Target, a sulfatase from Methanosarcinaceae (possibly one domain of it): MKVLECSTIDIAPTISRLLKIPMVPPSGRPIPEVENYASERICKRAVIIVVDSLGYSLYRYLSPVMKNLHEFAEKGLLFKCRSPANITSPAIASIFTGYLPEEHHIYSTADIYIETAKNSDNPKLRSIMEWAYRAGMNVAAVIETEGAESFRGRIKDFYGVPNSEDILDYDSRITEYALQSLREKPDILAVHLRTLDRYSHRAETWKEMKKAAKDIDENLEAIFRNAEKGTIFFICGDHAVHGGKKWLKNATHEEIKNHEDNYVALIVGCC

Starting binder, a nanobody of 113 residues: QVQLQESGGGLVQPGGSLRLSCAASGTISNILRLGWYRQAPGKERELVASISKGGVTFYAESVEGRFTISRDNVKNTLYLQMNSLKPEDTAMYYCRDRNRNSWGQGTQVTVSS

Computed backbone of the complex, before any changes:
Amino acid sequence: MKVLECSTIDIAPTISRLLKIPMVPPSGRPIPEVENYASERICKRAVIIVVDSLGYSLYRYLSPVMKNLHEFAEKGLLFKCRSPANITSPAIASIFTGYLPEEHHIYSTADIYIETAKNSDNPKLRSIMEWAYRAGMNVAAVIETEGAESFRGRIKDFYGVPNSEDILDYDSRITEYALQSLREKPDILAVHLRTLDRYSHRAETWKEMKKAAKDIDENLEAIFRNAEKGTIFFICGDHAVHGGKKWLKNATHEEIKNHEDNYVALIVGCC
Amino acid sequence: QVQLQESGGGLVQPGGSLRLSCAASGTISNILRLGWYRQAPGKERELVASISKGGVTFYAESVEGRFTISRDNVKNTLYLQMNSLKPEDTAMYYCRDRNRNSWGQGTQVTVSS
Repeated sequence: MKVLECSTIDIAPTISRLLKIPMVPPSGRPIPEVENYASERICKRAVIIVVDSLGYSLYRYLSPVMKNLHEFAEKGLLFKCRSPANITSPAIASIFTGYLPEEHHIYSTADIYIETAKNSDNPKLRSIMEWAYRAGMNVAAVIETEGAESFRGRIKDFYGVPNSEDILDYDSRITEYALQSLREKPDILAVHLRTLDRYSHRAETWKEMKKAAKDIDENLEAIFRNAEKGTIFFICGDHAVHGGKKWLKNATHEEIKNHEDNYVALIVGCC
Repeated sequence: QVQLQESGGGLVQPGGSLRLSCAASGTISNILRLGWYRQAPGKERELVASISKGGVTFYAESVEGRFTISRDNVKNTLYLQMNSLKPEDTAMYYCRDRNRNSWGQGTQVTVSS
């Protein structure tokens, strides 16, 4: 079967096209396969879920224990998606703006504040969330506290969750805020889940990585179950997992190369 | 609104065991994550263990290997099995539904010879 491919910079312009958000076209391009998928359905709302460190090859190995996400992907689309950055801040900025790191210049959380203070009207710094908000749409974001504060003055509904020694509790709190936000029927909801990334830094065994994957899958199921009909999901890794290939048991040469080239999973589905 | 009631505390010698229970007044099957916390005299409340709806557990380093958290969604009860108890485990123990901002009344565990 032919592998579907895209770039993470294609996500924001795809959502803009689907929801008719008047975004200035960025460097990314709408994904034709997603447009075709959506053309057969009523898609009025979007949920973007960043699963931190969800590499494409890693997802393929984890999918047997991520039963809810796997089923969702089987009914929808799965992409091998190139990420232009190997760390969280620039990778997420590219997902939400549709620009490359050399274009938006966000390489750390500090750069978000610096570049915003210089020129808050620079369209290369404006996420799809802000474009939608400026167009009068309801938007909500649920992420880590420092990242959430970067939305101050740019969107109305943003919720910061403090870091926690118990990363499973952290993602549970993110999920609870996401469920609360869904009750208000936002046009776009953005969510950032981090258990997989944090376990990849601490885990000594594949069993521990499977534990992280199961936890993410439980949180995803809760969000899927509580979203309204006509919601299109974009579930995407921001960068490939750190820690080399120890998490890719029995991987082929091509699978290892996909990991080293920073390919992430993108799963698209409508509920 | 779910009410939480801790029980099972008591006085025990070092090396002993206790099983704490947290009975909920309502359904816990949809609660994403439940946890046990403890507060020793003069210290801040700390997380001991937590468990997700589907059984994914977390343990503080100080108790890993000695304590086991479990939940029974039919009986609406959260448990903490505490083995190989040490004097430093002496504290008031609380169960918590973080997602509903609910606290129990606590149950005292005292480990001394």

The target site is mostly helical and rich in charge. One stretch runs from the loop residues D166 and I167 to E176, another from K211 to R225, and Y199 and R202 also belong to the site. Numbering is sequential along each chain, not by an antibody scheme, so residues below 114 here are the binder's and higher ones are the target's. All structures and outcomes are model predictions, and none comes from an experiment.

Each step modifies the baseline, the best design so far, which at first is the starting nanobody.

Q: What does G54->I + V56->A + N99->G do?

A: The variant is less likely to bind, by the model. In CDR2, the backbone of G54 hydrogen-bonds to target E218, and V56 lies against K211, K214 and D215. In CDR3, N99 touches E176. Isoleucine may crowd the backbone bond while alanine and glycine give up surface, but the variant cannot be placed reliably enough to tell. The baseline stays.

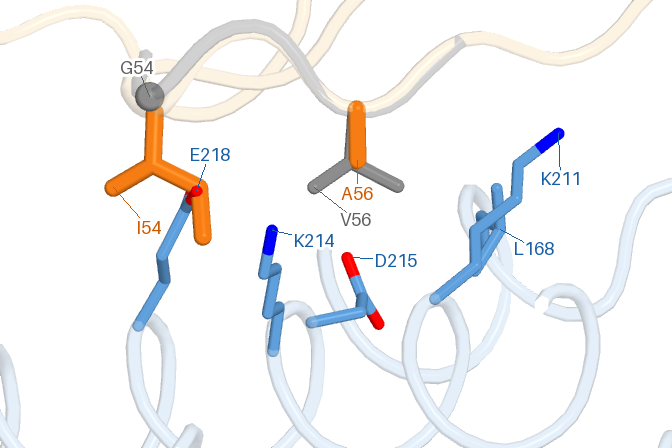
V56->A and G54->I overlaid on the earlier pose near target K211, K214, D215 and E218, with old side chains gray, new ones orange and target residues blue. The close-ups each come from a single predicted structure, whose polar contacts are dashed; the text goes by what most predictions agree on, which may be fewer bonds.

Q: How does R33->P + G54->R + N99->F fare?

A: By the model, binding becomes less likely, and the position of the binder is uncertain. R33 in CDR1 forms a salt bridge with target D215 and rests on L168, D169 and S172. Proline has neither that charge nor that reach, a plausible cost, though the changes at G54 and N99 could also contribute. Nothing is kept.

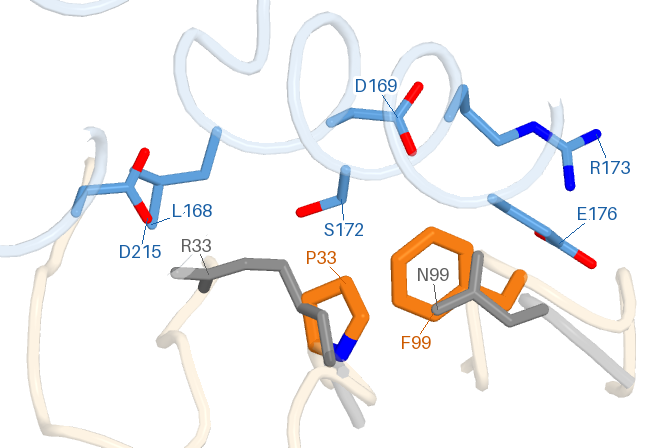
N99->F and R33->P with target L168, D169, S172, E176 and D215.

Q: What about V56->I + R98->Y + N99->F?

A: This design is more likely to bind, by the model. R98 in CDR3 paired with target D169 but also sat near the like-charged R173. Tyrosine lies against both, probably shedding repulsion at the price of a salt bridge. F99 extends from E176 to Y177, while I56 keeps K211 and D215 but loses K214. The gain belongs to the set, which becomes the baseline.

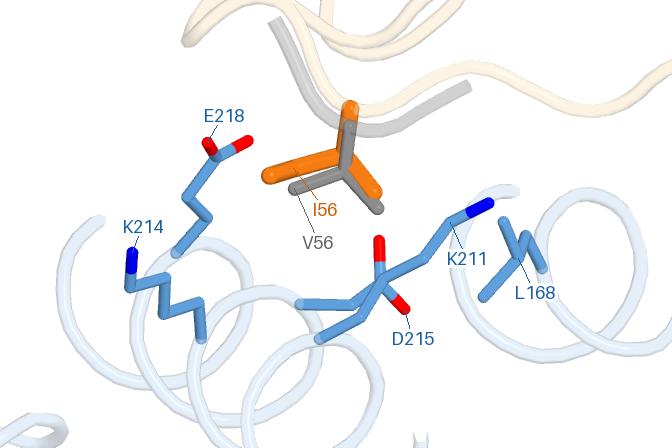
V56->I beside target K211, K214 and D215.

Q: What follows from I56->F + T57->N + Y98->F?

A: The model makes binding far less likely and finds no dependable pose. A phenyl ring may be too large where I56 meets target K211 and D215. T57 bonds to K211 through its backbone, and Y98 only packs against D169 and R173, so the contacts do not show why those replacements would hurt. The baseline is unchanged.

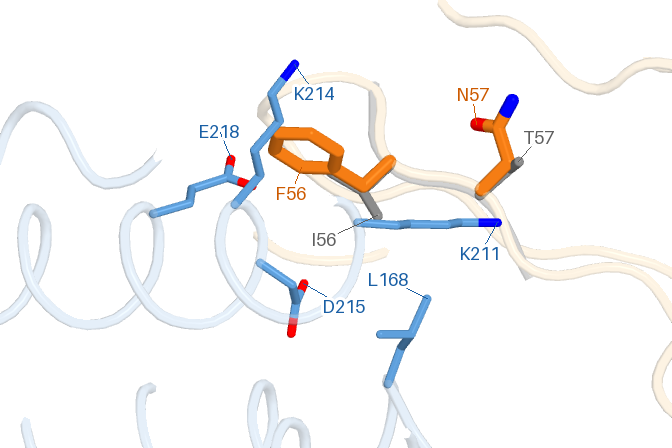
I56->F and T57->N near target K211, K214 and D215.

Q: How does G55->R + Y98->L + F99->L compare?

A: It is much less likely to bind, by the model, with no trustworthy placement. G55 in CDR2 only grazes target E218, and a nearby acid does not guarantee room for arginine. The leucines remove the CDR3 rings that cover D169, R173, E176 and Y177, perhaps fitting that helix less well. All are dropped.

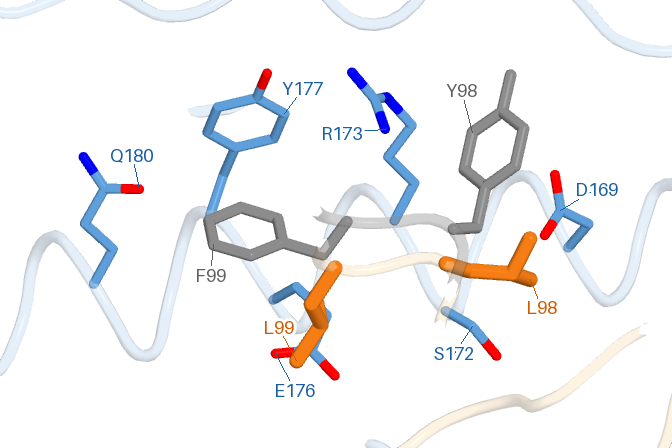
F99->L and Y98->L overlaid on the earlier pose, with target D169, R173, E176 and Y177.

Q: What happens with N30->D + I56->V + F99->N?

A: The chance of binding rises, by the model. Positions 56 and 99 return to their starting residues. V56 touches target K211 and K214, and N99 gives up Y177 but hydrogen-bonds to the backbone of S172, still touching E176. D30 in CDR1 only skims R225, as asparagine did, though its charge should suit that neighbour.

Contacts shift elsewhere too. Binder Y37 gains a hydrogen bond to target D166, R96 gains a salt bridge with D169, and L32 trades E176 for A222, while R33 lets go of D169 and S172. This design is the new baseline.

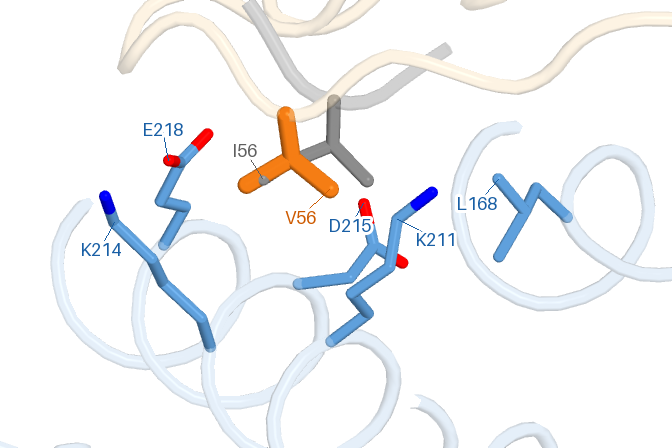
I56->V beside target K211, K214 and D215.

Q: What is the effect of G54->N + N101->E?

A: Binding is far less likely, by the model, and no clear complex emerges. Glutamate might seem a good match for target R173, which N101 in CDR3 touches, but the acidic D169 and E176 share that helix. G54 may also need its small size or flexibility to present its backbone to E218. Neither replacement is retained.

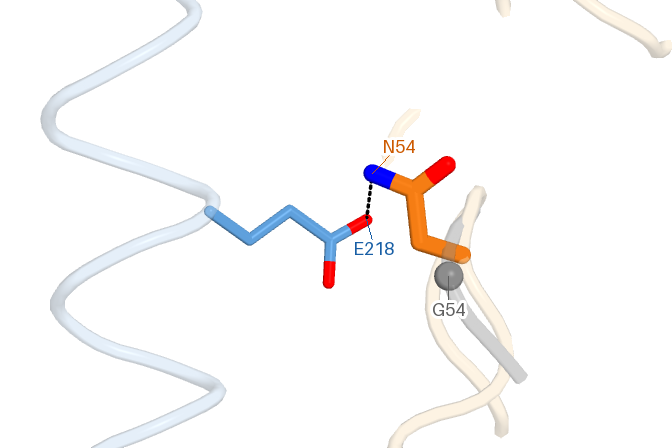
G54->N next to target E218.

Q: Where does L32->N + S52->V + F58->I lead?

A: It leads to a design far less likely to bind, by the model, and one it cannot dock with confidence. Valine lacks the hydroxyl with which S52 in CDR2 can hydrogen-bond to target E218. Asparagine makes the contact of L32 with T175 and A222 polar, and isoleucine reshapes that of F58 with L168. Any of these could matter, and the baseline holds.

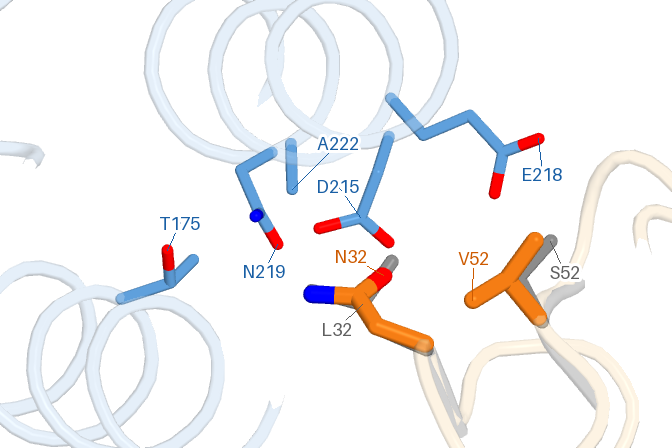
L32->N and S52->V overlaid on the earlier pose, with target T175, E218 and A222.

Q: What comes of R33->K + S50->D?

A: The model rates the pair much less likely to bind and leaves the pose unresolved. Lysine keeps the charge of R33 but may miss its geometry against target D215 and L168. S50 in CDR2 only brushes L168, and an aspartate there could be repelled by nearby D166. Both are discarded.

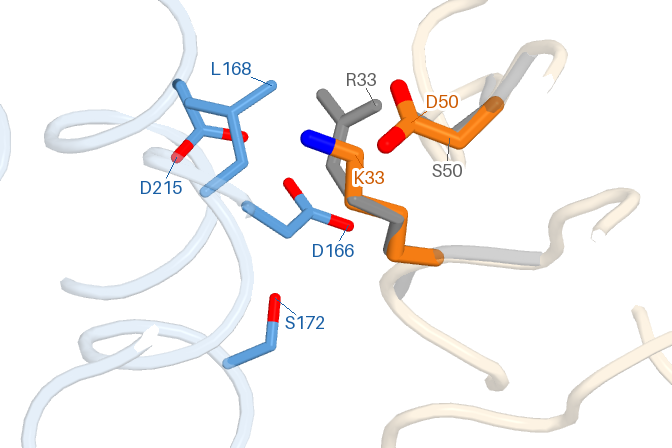
R33->K and S50->D overlaid on the earlier pose, with target D166, L168 and D215.

Q: How does the design respond to L32->Y + K53->R + G54->R?

A: Its likelihood of binding falls sharply, by the model, and the arrangement is uncertain. Tyrosine may overfill the space L32 occupies against target T175 and A222. Arginine at 53 retains a positive charge where lysine sat close to R225, and the glycine facing E218 is again lost. The baseline stands.

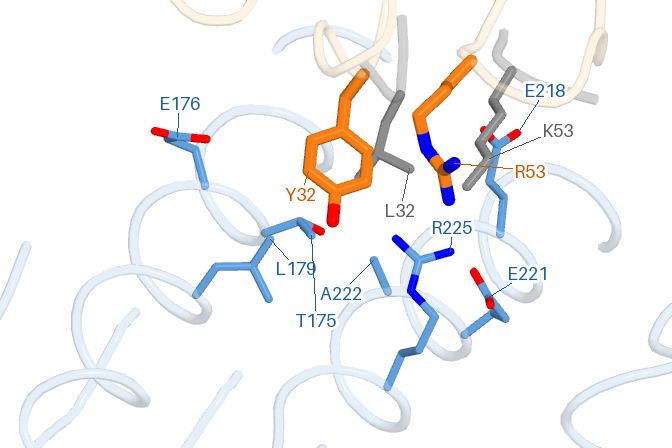
L32->Y and K53->R near target T175, A222 and R225.

Q: What does Y98->I + R100->N bring?

A: By the model, this variant is far less likely to bind, and it has no reliable pose. In the current baseline, Y98 hydrogen-bonds to target D166 and lies across D166, D169 and S172. Isoleucine offers neither ring nor hydroxyl. That seems the likelier loss, since R100 in CDR3 hardly reaches E176, although its charge may count. Neither is carried forward.

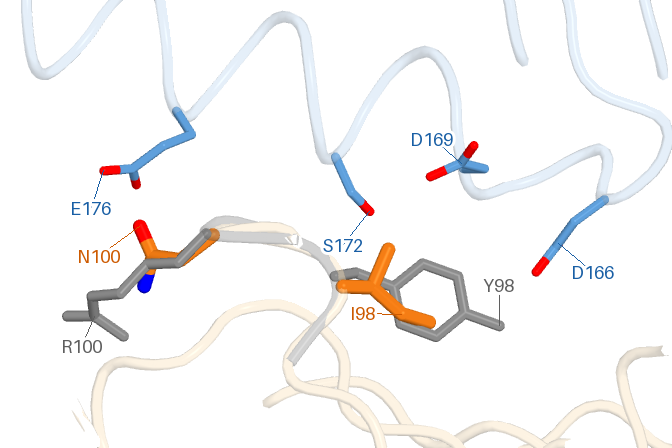
Y98->I and R100->N overlaid on the earlier pose, with target D166, D169, S172 and E176.

Q: And L32->I + F58->V + N99->S?

A: Binding is much less likely, by the model, which settles on no placement. Isoleucine changes the branching against target T175 and A222, valine offers L168 less surface, and serine may be too short for the bond N99 makes to the S172 backbone. These modest changes may add up. The baseline remains.

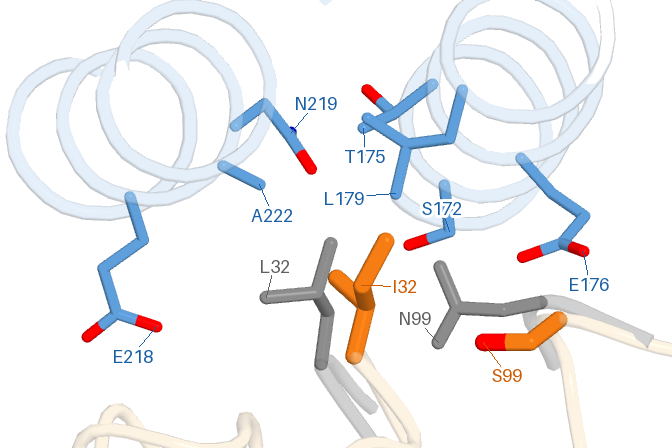
L32->I and N99->S with target S172, T175, E176 and A222.

Q: What results from V56->I + N99->F?

A: The design is less likely to bind, by the model. I56 adds target D215 to its contacts, and F99 reaches Y177 but forfeits the bond to S172. Binder S50 and F58 engage D166, while the Y37 bond to D166 and the R96 bridge to D169 disappear, and L32 moves from A222 to E176.

Since D30 is present in both designs, this comparison favors V56 and N99 as a pair, and suggests that Y98 supplied the earlier gain when it arrived alongside I56 and F99. The baseline is kept.

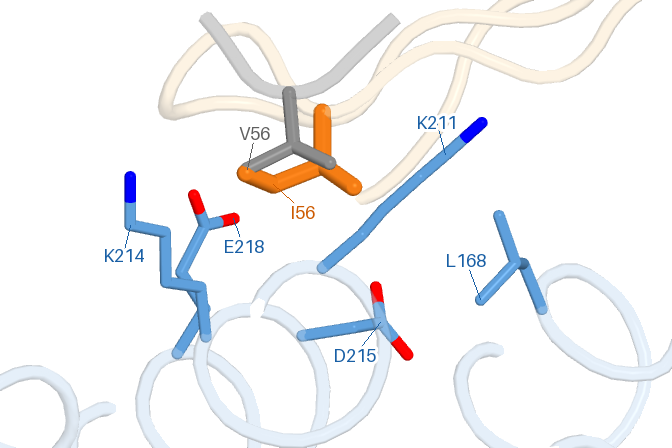
V56->I against target K211, K214 and D215.

Q: What does T57->Y + F58->E do?

A: The model finds it more likely to bind. E58 keeps the contact phenylalanine had with target L168, packs against and hydrogen-bonds to Y199, and forms salt bridges with R202 and K211. Y57 preserves the backbone bond to K211, and V56 picks up D215. Matching an acid to this basic patch is the probable explanation, though neither replacement is tried alone. Both enter the baseline.

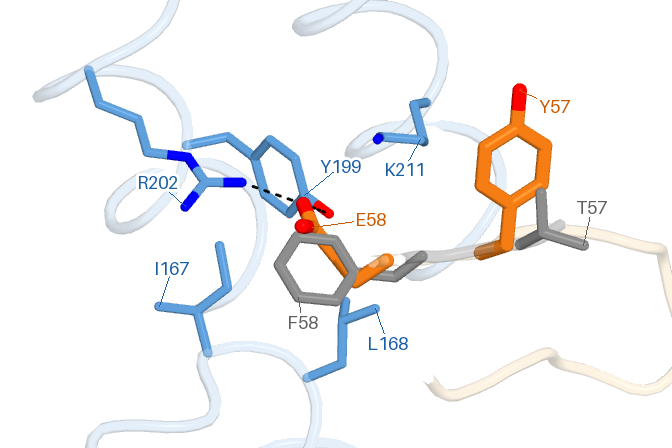
F58->E and T57->Y with target L168, Y199, R202 and K211.

The best design overall carries N30->D + T57->Y + F58->E + R98->Y: QVQLQESGGGLVQPGGSLRLSCAASGTISDILRLGWYRQAPGKERELVASISKGGVYEYAESVEGRFTISRDNVKNTLYLQMNSLKPEDTAMYYCRDYNRNSWGQGTQVTVSS

By the model, it is far more likely to bind than the start. Its interface is confidently predicted, and D30 now forms a salt bridge with target R225.

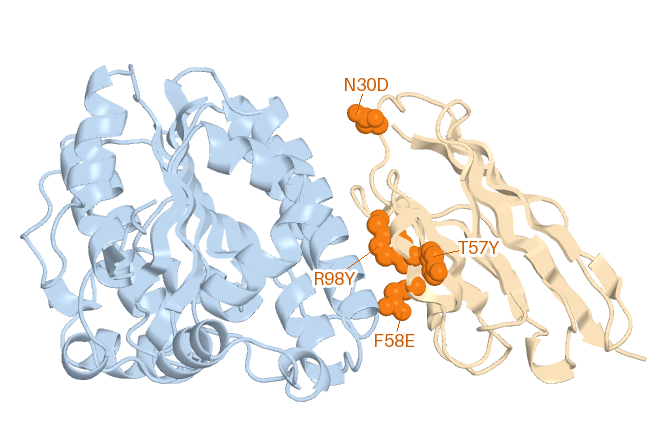
The whole final complex, with the target pale blue, the binder pale orange and side chains that differ from the start as orange spheres.

The predictions favor a binder that matches this target's charges locally. Binder D30 and E58 supply acids for target R225 and the R202/K211 patch, while R33 and R96 supply bases for D215 and D169. Tyrosines at 37 and 98 hydrogen-bond to D166, and asparagine at 99 bonds to the S172 backbone. In CDR2, S52 and the G54 backbone hold E218, and the backbone at 57 holds K211. Moderate hydrophobic side chains fill in, with L32 on A222 and V56 along K211, K214 and D215.

The predictions argue against adding a side chain at 54, replacing L32, R33, S52 or Y98, or enlarging 56 and 99 together. Because replacements are always tried in groups, these cautions are inferences and not verdicts on single residues.